The target is an iron complex transport system ATP-binding protein from Robiginitalea.

Target sequence, possibly a single domain: MNSKDQIPAPHPQDNILLNATKLRIGYSKPELELGPRQGLDFELQSGSLTAIIGINGVGKSTLLRTLAGLQPALGGVVKILGNESDTLSARQQARQLSVVLTNPPASRNLSVRDLIALGRHPYTNWLGQLSALDEQCIADALKLTALESLAQHPCHSLSDGQLQRVLIARALAQQTPLVLLDEPTSHLDLHHKVRILKLLRDISRQPGKAVVFTTHEIDLALQLCTHMLVLFPDNYAFGTPQELIKSKVLESLFPSDSVTFDTVLQRFNIS

Starting nanobody, numbered sequentially like the target: DVQLVESGGGLVQPGGSLRLSCAASESITSDDIMAWYRQGPGEQRELVAVIFGGGYGIYADSVKGRFTISRDNAKNMVYLLMSNLRPEDTAVYYCNRFDGGPWGQGTQVTVSS

All structures and binding effects described here are inferred by computation, not observed in experiments.

The first mutant carries p.Phe98Asn in the binder's CDR3, where the phenylalanine rests against target His191, Val194 and Arg195. Relative to the starting design, which serves as the reference, predicted binding is greatly diminished. No reliable bound arrangement emerges, probably because a small polar amide cannot cover this helical surface as the ring does.

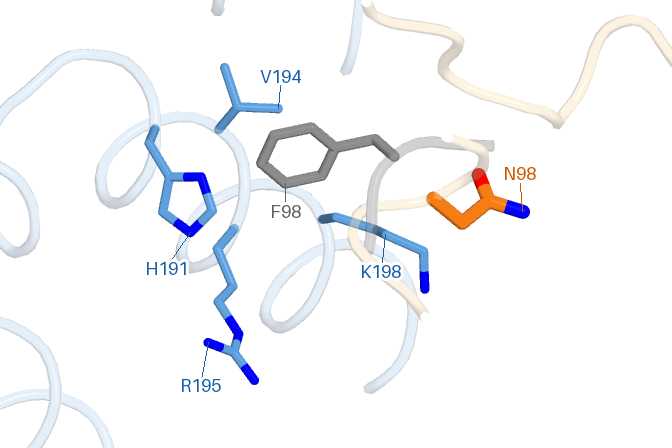
The p.Phe98Asn site with target His191, Val194, Arg195 and Lys198, showing the old side chain in gray, the new one in orange and target residues in blue. Each close-up shows one of several predicted models, with close polar atoms joined by dashes; a bond that most other predictions lack is treated as absent in the text.

The next mutant combines p.Asp31Tyr (CDR1), p.Tyr56Gln (CDR2) and p.Asp99Gln (CDR3). In the reference, binder Asp31 forms a backbone hydrogen bond with target Arg201 and a salt bridge with Arg205. Binder Tyr56 hydrogen-bonds to target Asp219 and touches Gln223 and Arg267, while binder Asp99 hydrogen-bonds to target His191 and pairs with Arg195. In this model, the combination appears to leave the binder much worse at binding. Its placement becomes uncertain. Removing acidic partners for the target's arginines may contribute, but the mutations cannot be judged separately here.

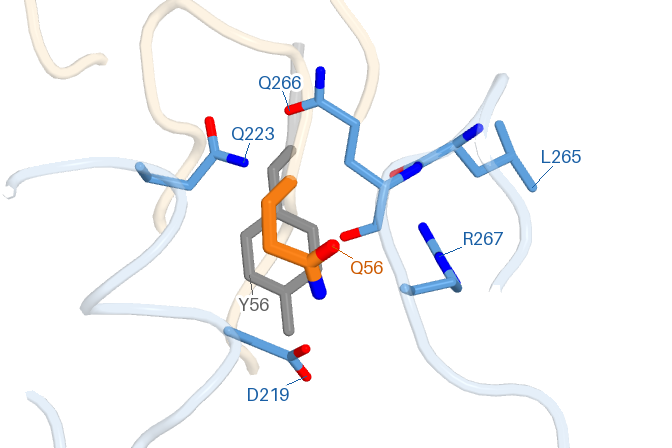
The p.Tyr56Gln site with target Asp219, Gln223, Leu265, Gln266 and Arg267.

In CDR2, p.Phe52Leu replaces a ring lying against target Val194, Leu220, Gln223 and Leu224. The effect on predicted binding is negative. Leucine retains only Gln223 and Leu224, while binder Val50 picks up target Val194 and binder Tyr56 picks up target Leu220. These shifts apparently do not replace the ring's broad hydrophobic coverage.

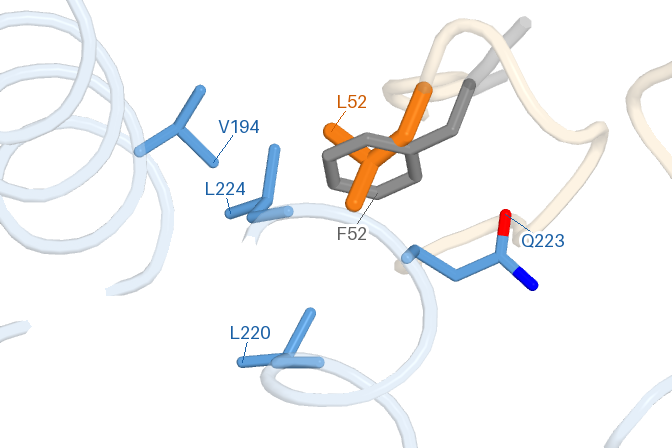
The p.Phe52Leu site with target Val194, Leu220, Gln223 and Leu224.

Another mutant joins p.Asp31Arg with the CDR2 mutations p.Gly54Ala and p.Ile58Val. The original Asp31 engages target Arg201 and Arg205, Gly54 grazes target Gln223, and Ile58 contacts target Leu190 and Leu220. This variant shows reduced binding in the prediction. Neither Arg31 nor Ala54 holds a stable contact, and Val58 keeps only Leu220. Positive charge near the target's arginines and a shorter side chain at 58 are both plausible causes.

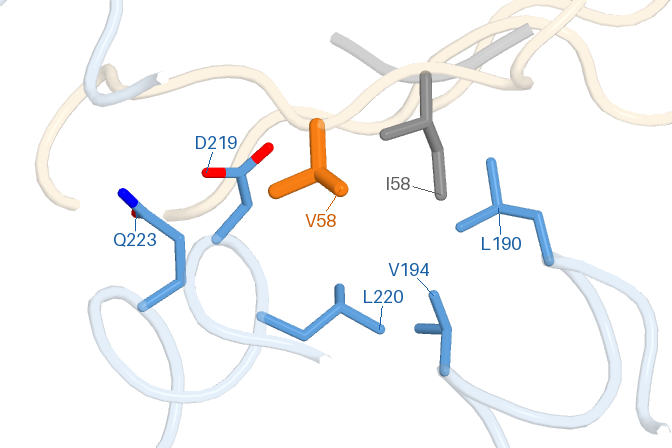
The p.Ile58Val site with target Leu190, Val194, Asp219, Leu220 and Gln223.

On its own, p.Asp31Asn removes the charge that pairs with target Arg205 while nearly preserving side-chain shape. It is worth a look because it severely impairs predicted binding. The binder has no dependable placement, suggesting that this reference relies on the salt bridge.

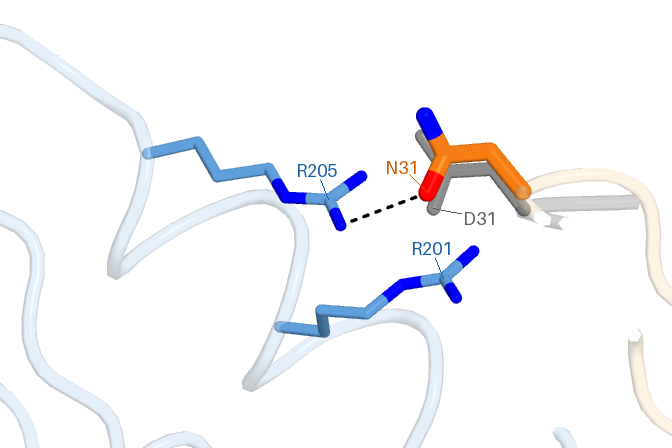
The p.Asp31Asn site with target Arg201 and Arg205.

The mutation p.Asp99Gln, now alone, neutralizes the binder residue facing target His191 and Arg195. With it present, the binder's hold is expected to loosen. Gln99 still lies against Arg195 but forms neither the salt bridge nor the hydrogen bond to His191, so the carboxylate probably matters.

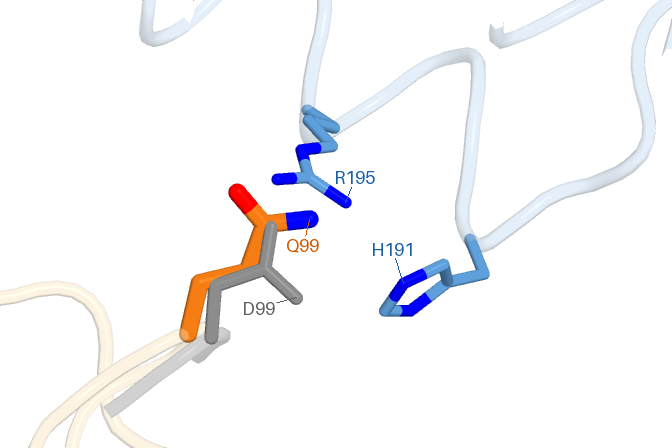
The p.Asp99Gln site with target His191 and Arg195.

Next, p.Phe98Asp puts an acid in place of the ring covering target His191, Val194 and Arg195. Modelled binding is sharply diminished, and no convincing complex forms. Although Arg195 is nearby, this position seems to need nonpolar bulk more than a complementary charge.

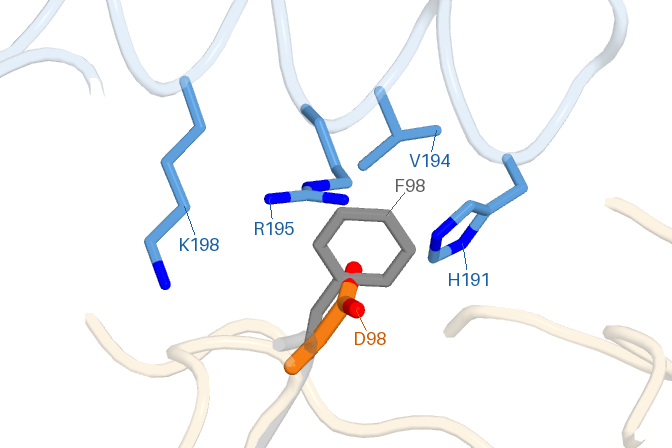
The p.Phe98Asp site with target His191, Val194, Arg195 and Lys198.

The mutation p.Ile58Leu moves a branch in the side chain that contacts target Leu190 and Leu220. In this model, it appears to leave the binder much better at binding, and the mutant becomes the reference. Leu58 itself only brushes target Leu190, Lys193, Val194 and Leu197, but the interface shifts around it. Binder Ile33 gains target Arg201, binder Val50 gains target Val194, and binder Phe52 exchanges target Leu220 and Gln223 for Leu197. Binder Tyr56 loses its hydrogen bond to target Asp219. The benefit may come from this repacking, since the leucine's own contacts explain little.

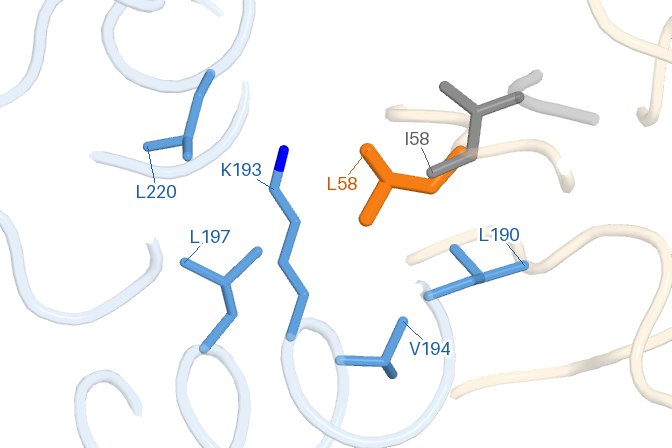
The p.Ile58Leu site with target Leu190, Lys193, Val194, Leu197 and Leu220.

On the Leu58 background, p.Phe52Tyr adds a hydroxyl to a ring now seated on target Val194, Leu197 and Leu224. The computed effect on binding is strongly negative. The binder cannot be placed with confidence, perhaps because the hydroxyl finds no polar partner in this hydrophobic patch.

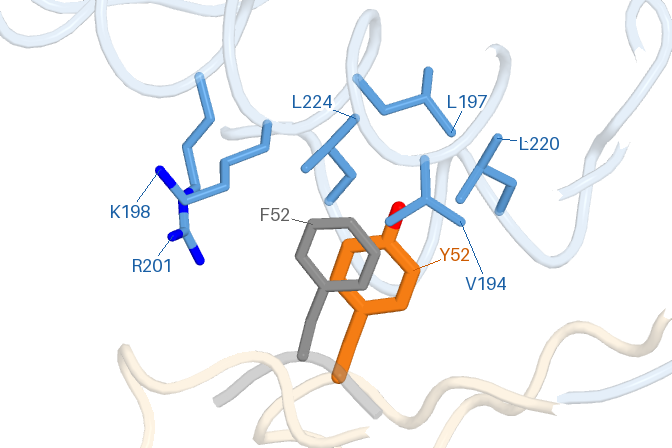
The p.Phe52Tyr site with target Val194, Leu197, Lys198, Arg201, Leu220 and Leu224.

A further mutant carries p.Asp31Ile, p.Gly54Asp and p.Asp99Glu. In the reference, Asp31 engages target Arg201 and Arg205, Gly54 has no lasting contact, and Asp99 engages target His191 and Arg195. The variant shows greatly reduced predicted binding. Glu99 preserves the aspartate's interactions, Asp54 hydrogen-bonds to target Gln223, and binder Asp32 pairs with target Arg201. However, Ile31 makes no stable contact, binder Ile33 leaves Arg201, and binder Phe52 leaves target Val194 and Leu197. The new polar contacts apparently fail to offset the lost packing.

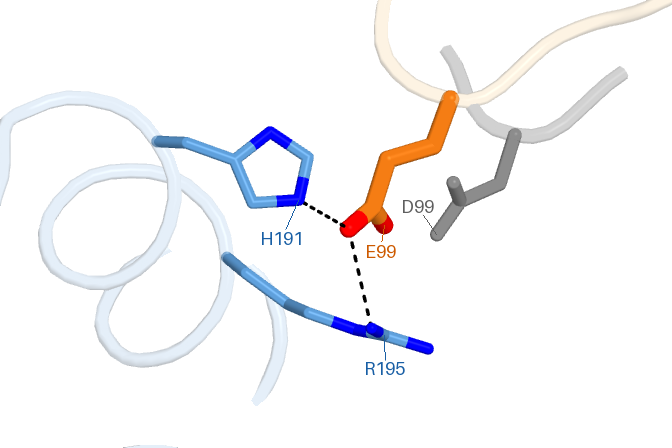
The p.Asp99Glu site with target His191 and Arg195.

The same p.Asp31Ile and p.Asp99Glu are then combined with p.Leu58Asp, which replaces the light contacts with target Leu190, Lys193, Val194 and Leu197. This set merits attention because it improves predicted binding, and all three mutations enter the reference. Asp58 touches Leu190 and forms a salt bridge with Lys193, despite lying near the like-charged target Glu217. Binder Tyr56 gains a hydrogen bond to Lys193 and contact with Leu197. Glu99 keeps target His191 and Arg195, and Ile31 keeps the backbone hydrogen bond to target Arg201, so an acid at 31 is dispensable in this setting. Engaging Lys193 is a plausible source of the gain, although no mutant isolates it.

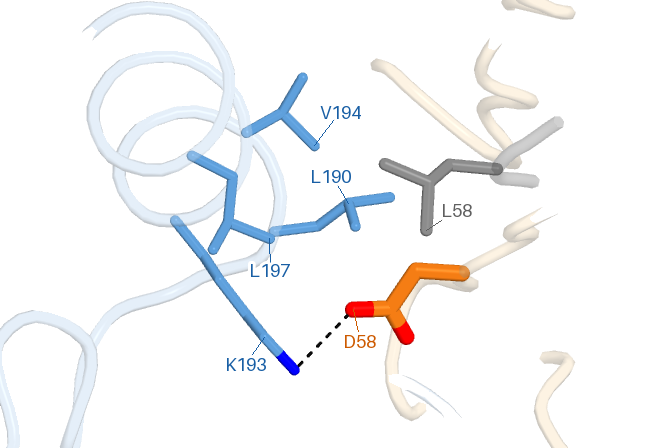
The p.Leu58Asp site with target Leu190, Lys193, Val194 and Leu197.

In the updated reference, p.Phe52Tyr again alters the ring on target Val194, Leu197 and Leu224. With tyrosine present, the binder's hold is predicted to loosen. Tyr52 lies against Leu220 and Leu224 instead. Binder Ile33 gains target Val194 and binder Phe98 gains target Lys198, but binder Ile31 and Ile33 lose target Arg201, and the bond from binder Tyr56 to target Lys193 disappears. The hydroxyl again seems ill suited to the patch.

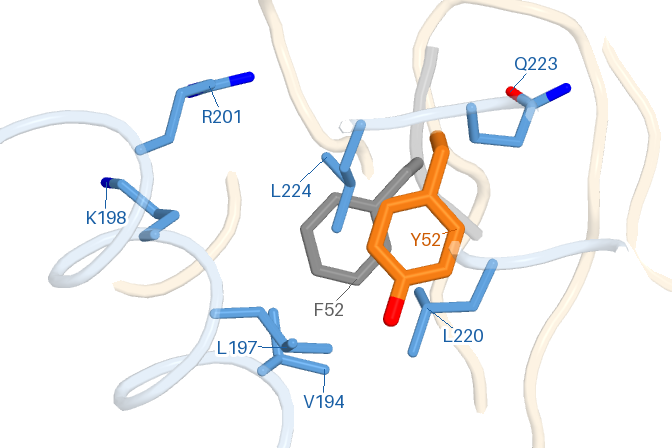
The p.Phe52Tyr site with target Val194, Leu197, Lys198, Arg201, Leu220, Gln223 and Leu224.

In CDR1, p.Ile33Leu reshapes a side chain resting on target Lys198 and Arg201. Predicted binding is essentially unaffected, and the reference keeps Ile33. Leu33 retains only Lys198, while binder Asp32 pairs with Arg201 and binder Phe52 reaches both residues. These gains may balance the lost hydrogen bonds from binder Ile31 to target Arg201 and from binder Tyr56 to target Lys193.

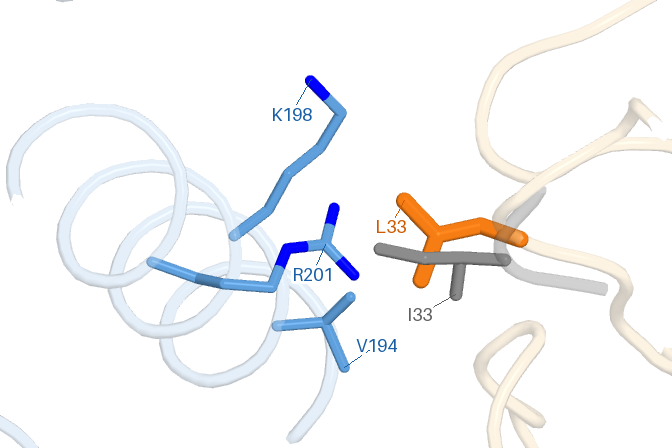
The p.Ile33Leu site with target Val194, Lys198 and Arg201.

Another combination comprises p.Ser30Thr (CDR1), p.Asp58Gly and p.Phe98Met. The reference's Ser30 skims target Arg201, Asp58 contacts target Leu190 and Lys193, and Phe98 covers target His191, Val194 and Arg195. In this model, the mutant appears far worse at binding. No trustworthy arrangement results. Losing the salt bridge at 58 or the ring at 98 could be responsible, but the effects are not separable.

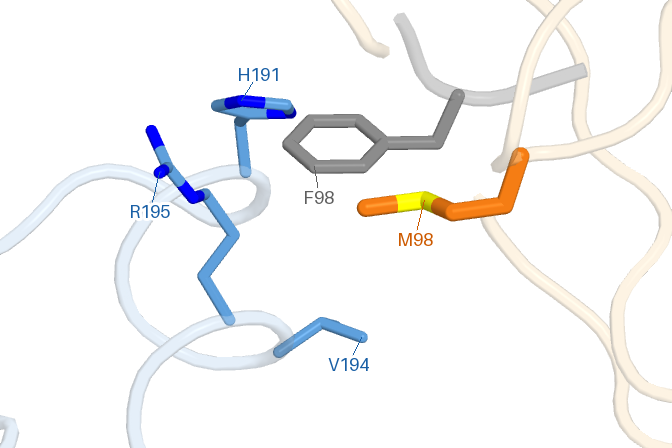
The p.Phe98Met site with target His191, Val194 and Arg195.

The best design overall carries p.Asp31Ile, p.Ile58Asp (by way of leucine) and p.Asp99Glu. It is predicted to bind far better than the starting nanobody, with a confidently modelled interface.

Final sequence: DVQLVESGGGLVQPGGSLRLSCAASESITSIDIMAWYRQGPGEQRELVAVIFGGGYGDYADSVKGRFTISRDNAKNMVYLLMSNLRPEDTAVYYCNRFEGGPWGQGTQVTVSS

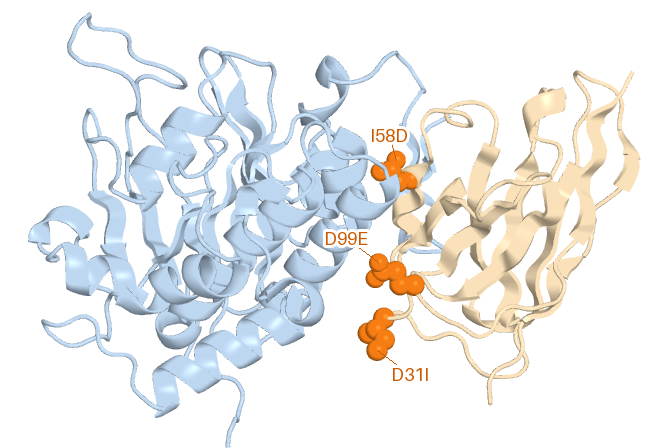
The final complex, with the target in pale blue, the binder in pale orange and side chains that differ from the start as orange spheres.

Against this target, the predictions favor hydrophobic coverage of the helical surface around Val194, flanked by acids that meet its basic residues. Binder Phe52 covers target Val194, Leu197 and Leu224, and binder Phe98 covers target His191, Val194 and Arg195. Binder Leu47 in the framework, Val50 and Tyr56 extend that coverage, and position 33 accepts isoleucine or leucine against target Lys198. The favored design has an acid at binder position 99 for target His191 and Arg195, and Asp58 and Tyr56 for target Lys193. Position 31 depends on context: asparagine fares badly in the starting design, yet isoleucine serves in the final one through a backbone bond to target Arg201. The predictions argue against leucine or tyrosine at 52, small polar or acidic residues at 98, and a neutral amide at 99.